# Fitting a minibinder to ribosomal protein bL21

The starting design is an 82-residue minibinder that rests its third and fourth helices against strands and loops of its target, large ribosomal subunit protein bL21.

Target sequence: MAYAIIETGGKQLRVEPGRFYDVERLPIEPEGTIDLEQVLLVQTDSQVHVGQPYVSGAVVSGTVMEHRRGPKVIVYKMRPKKKTRRKKGHRQELTRIMINEIRLNGESLGG

Starting design: GPSEEDLAELEDLLERMEGVLEGVDPRDRRRLMRALRRRVRRHAGSARFRRQFRSLVEQFEEADVEHRQRLPAVLYLILDTQ

The predicted pose of the binder on its target:
């Protein structure tokens, strides 16, 4: 029922309790827990809470499942002297997290 | 079903949201408003939806200028229309 929008690694994603998501690598070992406090929005049954920029008192808790690397992508780099693009392979470092719970002012909204 | 008063409120809320998005890139504004009108039309009969939408519009109207950069991304995520 409830969901939140969080910010991590400079990106925003919509999360719900009981689902897993891949985010920018976090410095937490598998099975470790994390509290995500950069919560931009929480929707409850009756209200939407929009942060300024973060919703005060909102916490999204999760458990790190694994660290992984994303698929290889090709990026072009501009060489300053030659004004040309160069091909470079890159794989993003990711952490898969299970979202356990969304809390607002200590009250669980799901999980 | 929704009353004539409920439908009038929803239209007022849509107009207010369009005002909130006035500073947003016009292409994003058009996409977001189209998706939002579609969502409102689909869920107009839900009292829960009407409460949530009213709350959303009121909260977005209170957002300061600094947060307006995030509005398109956040609203796309709310509408799940990417």
């Amino acid at each position: 029922m409830a969901y939140a929008i969080i910010e991590t690694g400079g990106k925003q994603l919509r999360v719900e309790p009981g689902r897993f998501y891949d985010v920018e690598r976090l410095p937490i070992e598998p099975e470790g827990t994390i509290d995500l406090e950069q919560v931009l929005l929480v929707q409850t049954d009756s209200q939407v809470h929009v942060g300024q920029p973060y919703v005060s008192g909102a916490v999204v808790s999760g458990t790190v499942m694994e660290h992984r690397r994303g698929p290889k992508v090709i990026v072009y780099k501009m060489r300053p002297k030659k004004k040309t693009r160069r091909k470079k392979g890159h794989r993003q470092e990711l952490t898969r997290i299970m979202i356990n719970e969304i809390r607002l002012n200590g009250e669980s909204l799901g999980g | 079903g929704p009353s004539e008063e409920d439908l009038a409120e929803l239209e007022d809320l849509l107009e207010r949201m369009e005002g909130v998005l006035e500073g947003v890139d016009p292409r994003d504004r058009r996409r977001l408003m189209r998706a939002l009108r579609r969502r409102v039309r689909r869920h107009a009969g839900s009292a829960r939806f009407r409460r949530q939408f009213r709350s959303l519009v009121e909260q977005f109207e209170e957002a300061d200028v600094e947060h307006r950069q995030r509005l398109p991304a956040v609203l796309y995520l709310i509408l799940d229309t990417q």

On helix 3, binder R48, Q52, S55, L56, Q59, F60 and E62 follow the target from Q43 to Q52. On helix 4, H67 lies against target Q52 and P53, R70 forms a salt bridge with target E7, and L77 and I78 cover target I5, Q12, L13, R14 and L41.

The structures and binding effects described here are computed predictions, not experimental findings. Each round mutates the current lead, meaning the best binder so far.

## Round 1: V74I

Would you expect V74I to help this binder engage the target?

Prediction: Yes, it should help, and the variant becomes the current lead. On helix 4, both valine and isoleucine only graze target I5, L40 and L41. The extra carbon may suit this hydrophobic patch, though the contacts show no clear difference.

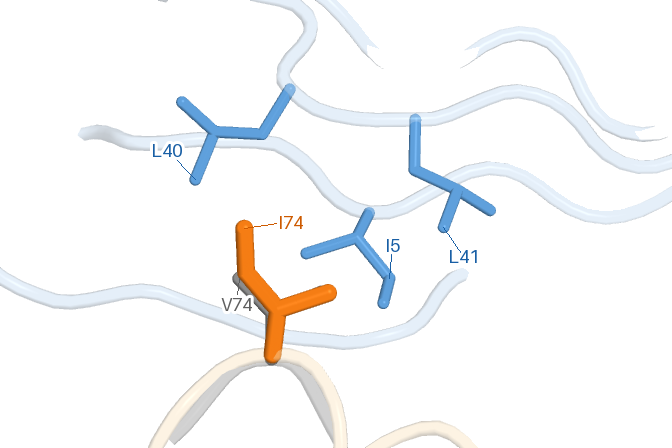
V74I, with the old side chain in gray, the new one in orange, and target I5, L40 and L41 in blue. These views use one predicted model apiece and draw its polar contacts as dashes; only those that persist from model to model count as bonds in the text.

## Round 2: R70N

Is R70N expected to raise or reduce affinity?

Prediction: It is expected to reduce it, so R70 stays. The helix 4 arginine pairs with target E7, whereas asparagine finds no lasting contact. A short, neutral side chain probably cannot replace that salt bridge.

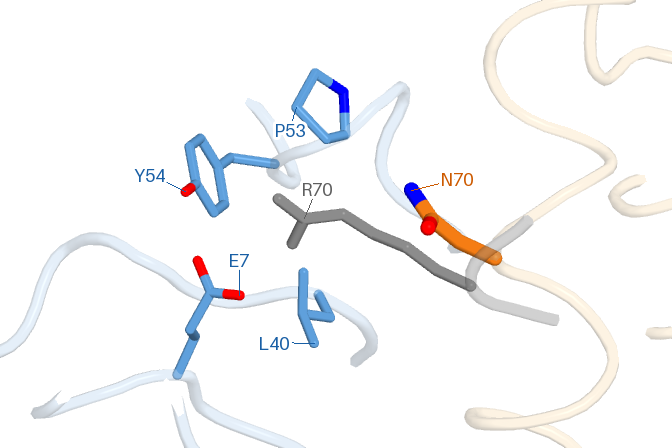
R70N with target E7, L40, P53 and Y54.

## Round 3: E62M

Can I order E62M without worrying about losing binding?

Prediction: Modelled binding holds about steady, and the current lead keeps E62. This helix 3 glutamate makes a backbone hydrogen bond to target Q52, which methionine merely brushes. The exchange suggests that neither the charge nor that bond contributes much.

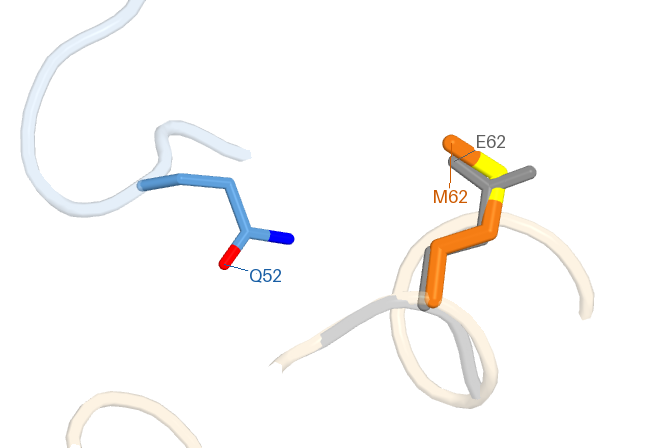
E62M beside target Q52.

## Round 4: R51K

How would you characterise the impact of R51K on the bound state?

Prediction: The modelled bound state is about as stable as before, so R51 remains. On helix 3, arginine's salt bridge with target D45 gives way to lysine resting against target S46. Keeping a long, positive side chain near this loop may be enough.

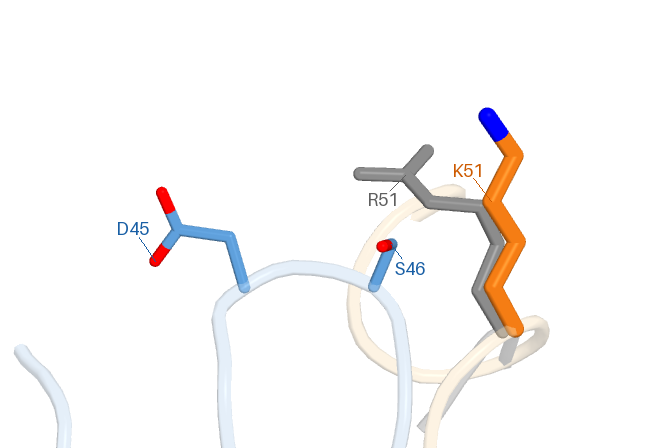
R51K with target D45 and S46.

## Round 5: S55M

Is binding to the target preserved in the S55M variant?

Prediction: No, predicted binding is reduced, and S55 stays. Both residues reach from helix 3 to target Q47 and V48, but only serine hydrogen-bonds to the V48 backbone. Binder Q52 also loses its packing against target Q43 and D45, although binder Q59 and R70 gain contacts. The larger methionine may shift how the helix sits.

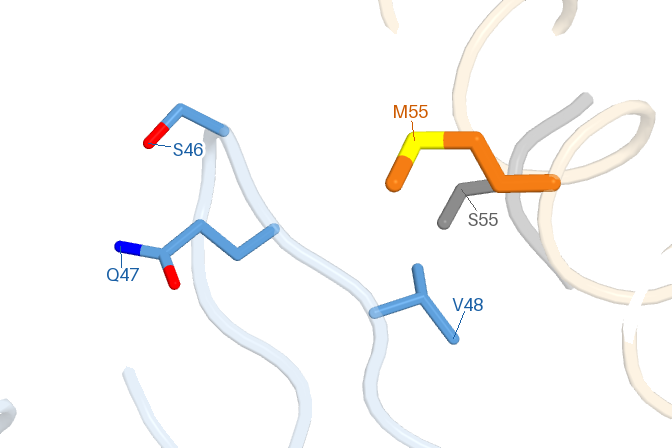
S55M with target S46, Q47 and V48.

## Round 6: R70E

Does the binder bind the target better with R70E?

Prediction: No, it is predicted to bind far worse, and R70 is retained. The salt bridge to target E7 disappears, and glutamate only skims target P53. A new contact between binder Q59 and target H49 does not compensate. Repulsion from E7 would explain why reversing the charge costs more than removing it in round 2.

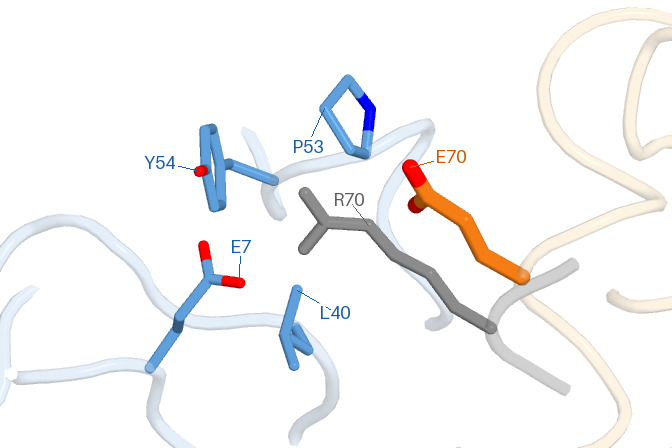
R70E with target E7, L40, P53 and Y54.

## Round 7: L77F and I78V

Would you expect L77F and I78V together to help the binder engage the target?

Prediction: No, they should hinder engagement, and neither is kept. On helix 4, phenylalanine meets target I5 and Q12 as leucine does. Valine lacks isoleucine's backbone hydrogen bond to target R14 and its close fit against target L41, which binder I74 now contacts. The looser fit at 78 is a plausible cause, but neither mutation is tested alone.

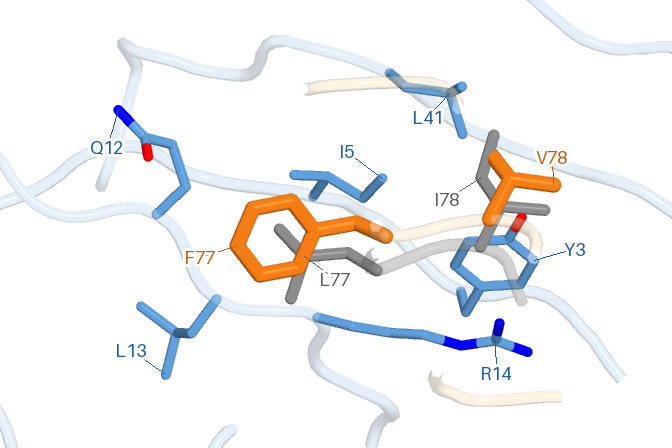
L77F and I78V with target Y3, I5, Q12, L13, R14 and L41.

## Round 8: H67N

Is H67N expected to be affinity-enhancing or affinity-reducing?

Prediction: It is expected to be enhancing, and it joins V74I in the current lead. On helix 4, asparagine keeps histidine's hydrogen bond to the backbone of target G51 and its contact with target Q52, but gives up packing against G51 and P53. A compact polar group may fit this loop more comfortably; the contacts alone do not explain the gain.

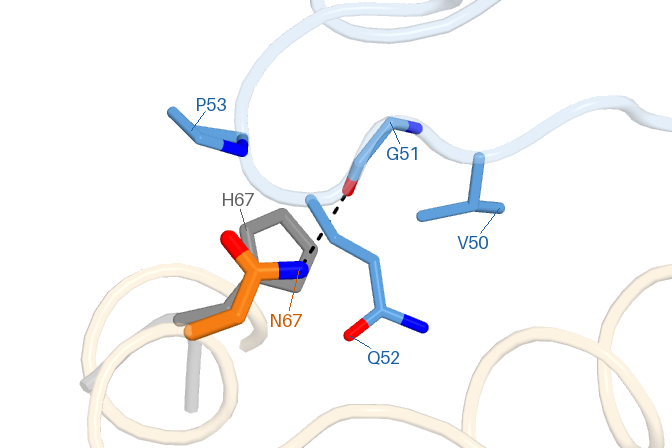
H67N with target V50, G51, Q52 and P53.

## Round 9: F60M

Is binding preserved in the F60M variant?

Prediction: Yes, computed binding is essentially preserved, and the current lead is unchanged. Phenylalanine on helix 3 sits against target V50, while methionine makes only glancing contact. The aromatic ring therefore seems dispensable.

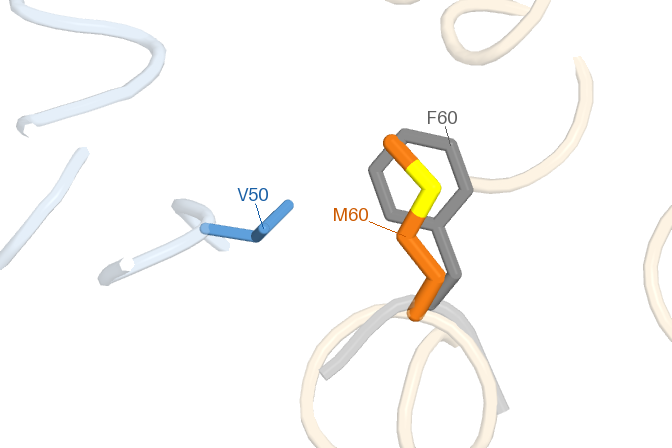
F60M beside target V50.

## Round 10: S55A and A63P

Does the binder bind better with S55A and A63P?

Prediction: No, it is predicted to do far worse, and both are dropped. In the current lead, S55 hydrogen-bonds to the backbone of target V48, and A63, in the loop after helix 3, grazes target Q52. The variant cannot be placed reliably on the target, so its contacts are unknown. Alanine removes a hydroxyl and proline restricts the backbone; either or both could be responsible.

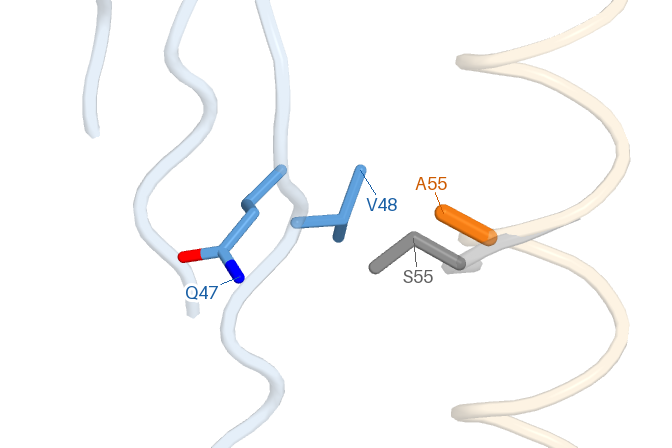
S55A with target Q47 and V48.

## Round 11: Q52D and F60M

Is binding preserved when Q52D and F60M come together?

Prediction: It is predicted to be preserved and improved, and both enter the current lead. Binder Q52, on helix 3, lies against target Q43 and D45 and hydrogen-bonds to the backbone of target T44 and D45. Aspartate instead hydrogen-bonds to Q43, while M60 again only brushes target V50.

Nearby, binder R51 and Q59 gain hydrogen bonds to the target backbone at D45 and V48 respectively, and binder S55 loses its contacts. Since F60M alone is neutral in round 9, Q52D probably drives the gain, perhaps by reseating the helix.

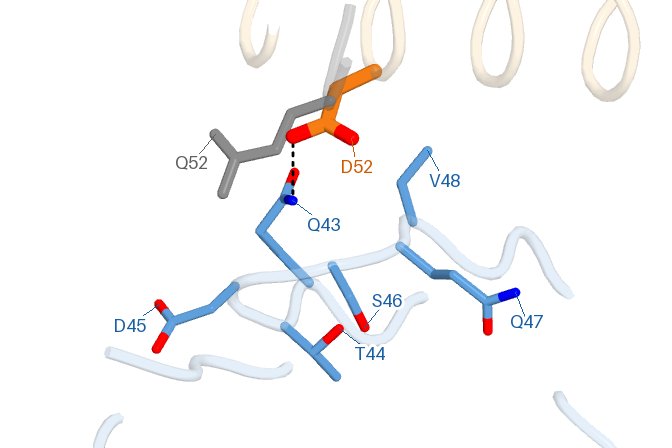
Q52D with target residues Q43 through V48.

## Round 12: I74Y

Does the binder hold the target better with I74Y?

Prediction: No, modelled binding is far worse, so I74 stays. Isoleucine nestles against target L40 in the current lead, whereas the tyrosine variant has no dependable bound arrangement. A site that accepts valine and favors isoleucine may lack room for a large ring with a polar tip.

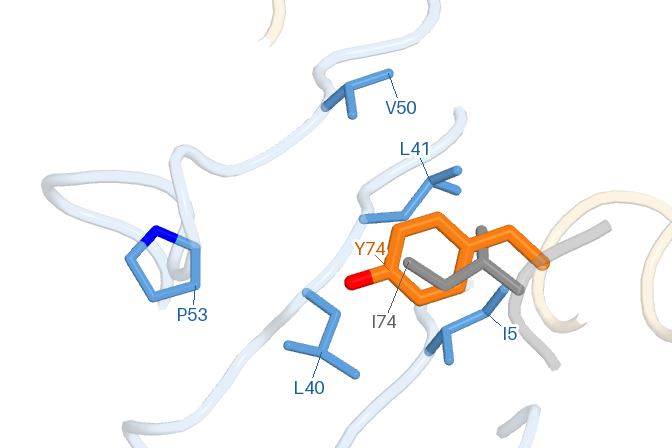
I74Y with target I5, L40, L41, V50 and P53.

## Round 13: R48L and D52Q

Would you expect R48L and D52Q to help engagement?

Prediction: No, they should hinder it, and the current lead keeps R48 and D52. On helix 3, leucine still touches target D45 but cannot form arginine's salt bridge. Glutamine keeps the hydrogen bond to target Q43 and regains those to the backbone of target T44 and D45.

Binder S55 recovers its contacts, while binder Q59 and L77 lose hydrogen bonds. Removing the positive charge and undoing Q52D may both contribute, and this round cannot separate them.

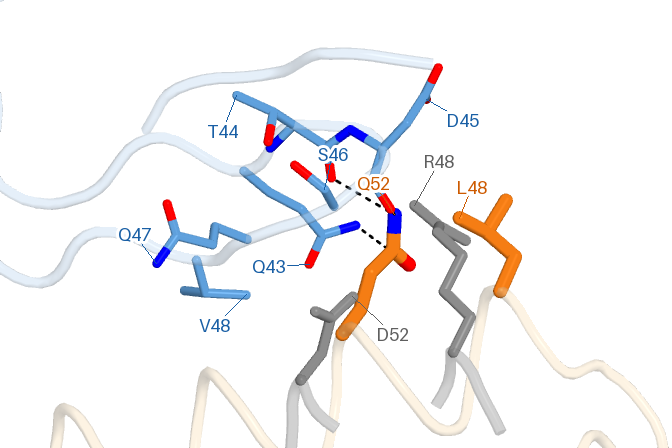
R48L and D52Q with target residues Q43 through V48.

## Round 14: A63Y

Is A63Y expected to enhance or reduce affinity?

Prediction: It is expected to enhance it, and the variant becomes the current lead. Alanine scarcely reaches target Q52, but tyrosine spreads across target V50, G51, Q52 and P53 and makes a backbone hydrogen bond to Q52. Binder N67 loses its hydrogen bond to target G51, and binder R70 its packing against target L40. The surface covered by the ring appears to outweigh those losses.

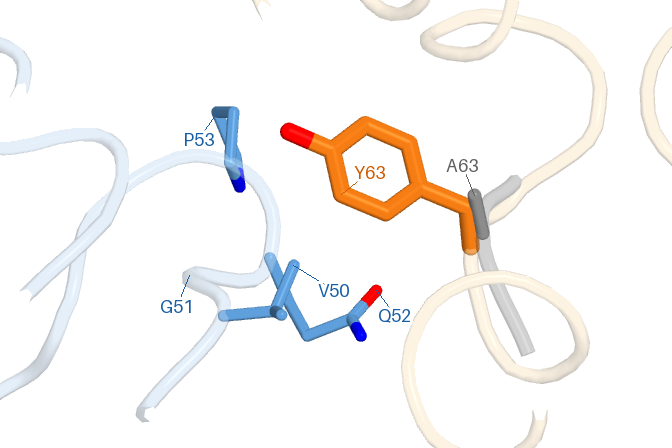
A63Y with target V50, G51, Q52 and P53.

## Round 15: D64K

Can I make D64K without losing binding?

Prediction: Yes, binding should hold steady, though with no gain D64 stays. This loop aspartate only skims target Q52, and lysine has no consistent partner. Binder Y63 loses contact with target V50 at no evident cost. Position 64 probably lies too far toward the edge of the interface for its charge to matter.

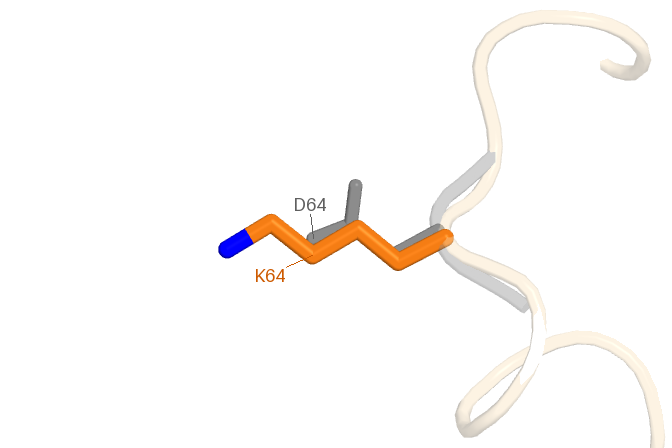
D64K, with no target residue close enough to be drawn.

## Round 16: E62D

How would you describe the effect of E62D on the bound state?

Prediction: Its computed stability is essentially unaltered, so E62 remains. Both acidic residues touch target Q52 only lightly, and a backbone hydrogen bond to that residue passes from binder Y63 to D64. As in round 3, the side chain at 62 seems to matter little.

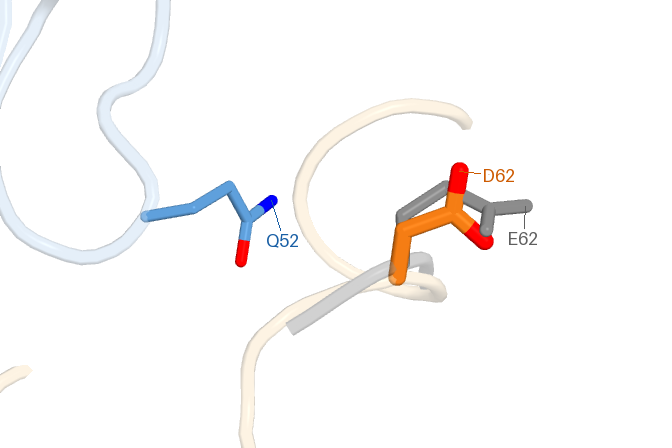
E62D beside target Q52.

## The final design and what the target wants

The best design is the lead from round 14, carrying Q52D, F60M, A63Y, H67N and V74I. It is predicted to bind far better than the start, and its interface is modelled with confidence.

Final design: GPSEEDLAELEDLLERMEGVLEGVDPRDRRRLMRALRRRVRRHAGSARFRRDFRSLVEQMEEYDVENRQRLPAILYLILDTQ

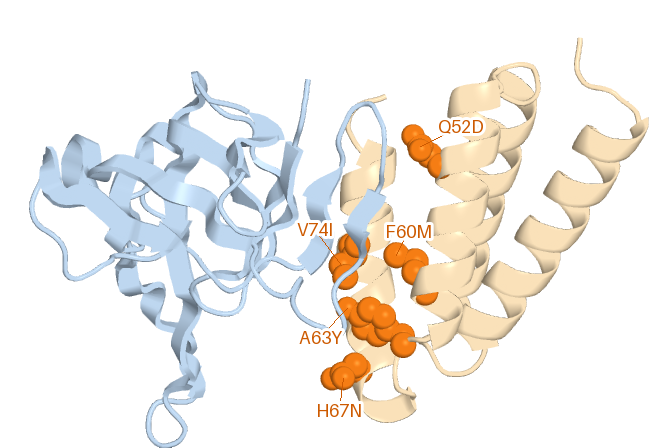
The final complex, with the target in pale blue, the binder in pale orange and the side chains that differ from the start as orange spheres.

Along helix 3, the predictions favor polar partners for the target's side chains and backbone. Binder D52 hydrogen-bonds to target Q43, binder R48 and R51 engage target D45, and binder Q59, never mutated here, bonds to the backbone of target V48 and V50. Serine is preferred to methionine at 55. In the following loop, tyrosine is favored at 63, where it covers target V50 through P53.

On helix 4, they favor a compact asparagine at 67, a positive arginine at 70 facing target E7, and a medium-sized aliphatic residue, isoleucine, at 74 against target L40. Leucine and isoleucine at 77 and 78 complete the contact around target I5, R14 and L41. Binder positions 51, 60, 62 and 64 tolerate the substitutions tried.

The predictions argue most strongly against a negative charge at 70, tyrosine at 74, and S55A combined with A63P. They also disfavor asparagine at 70, L77F with I78V, and R48L with D52Q.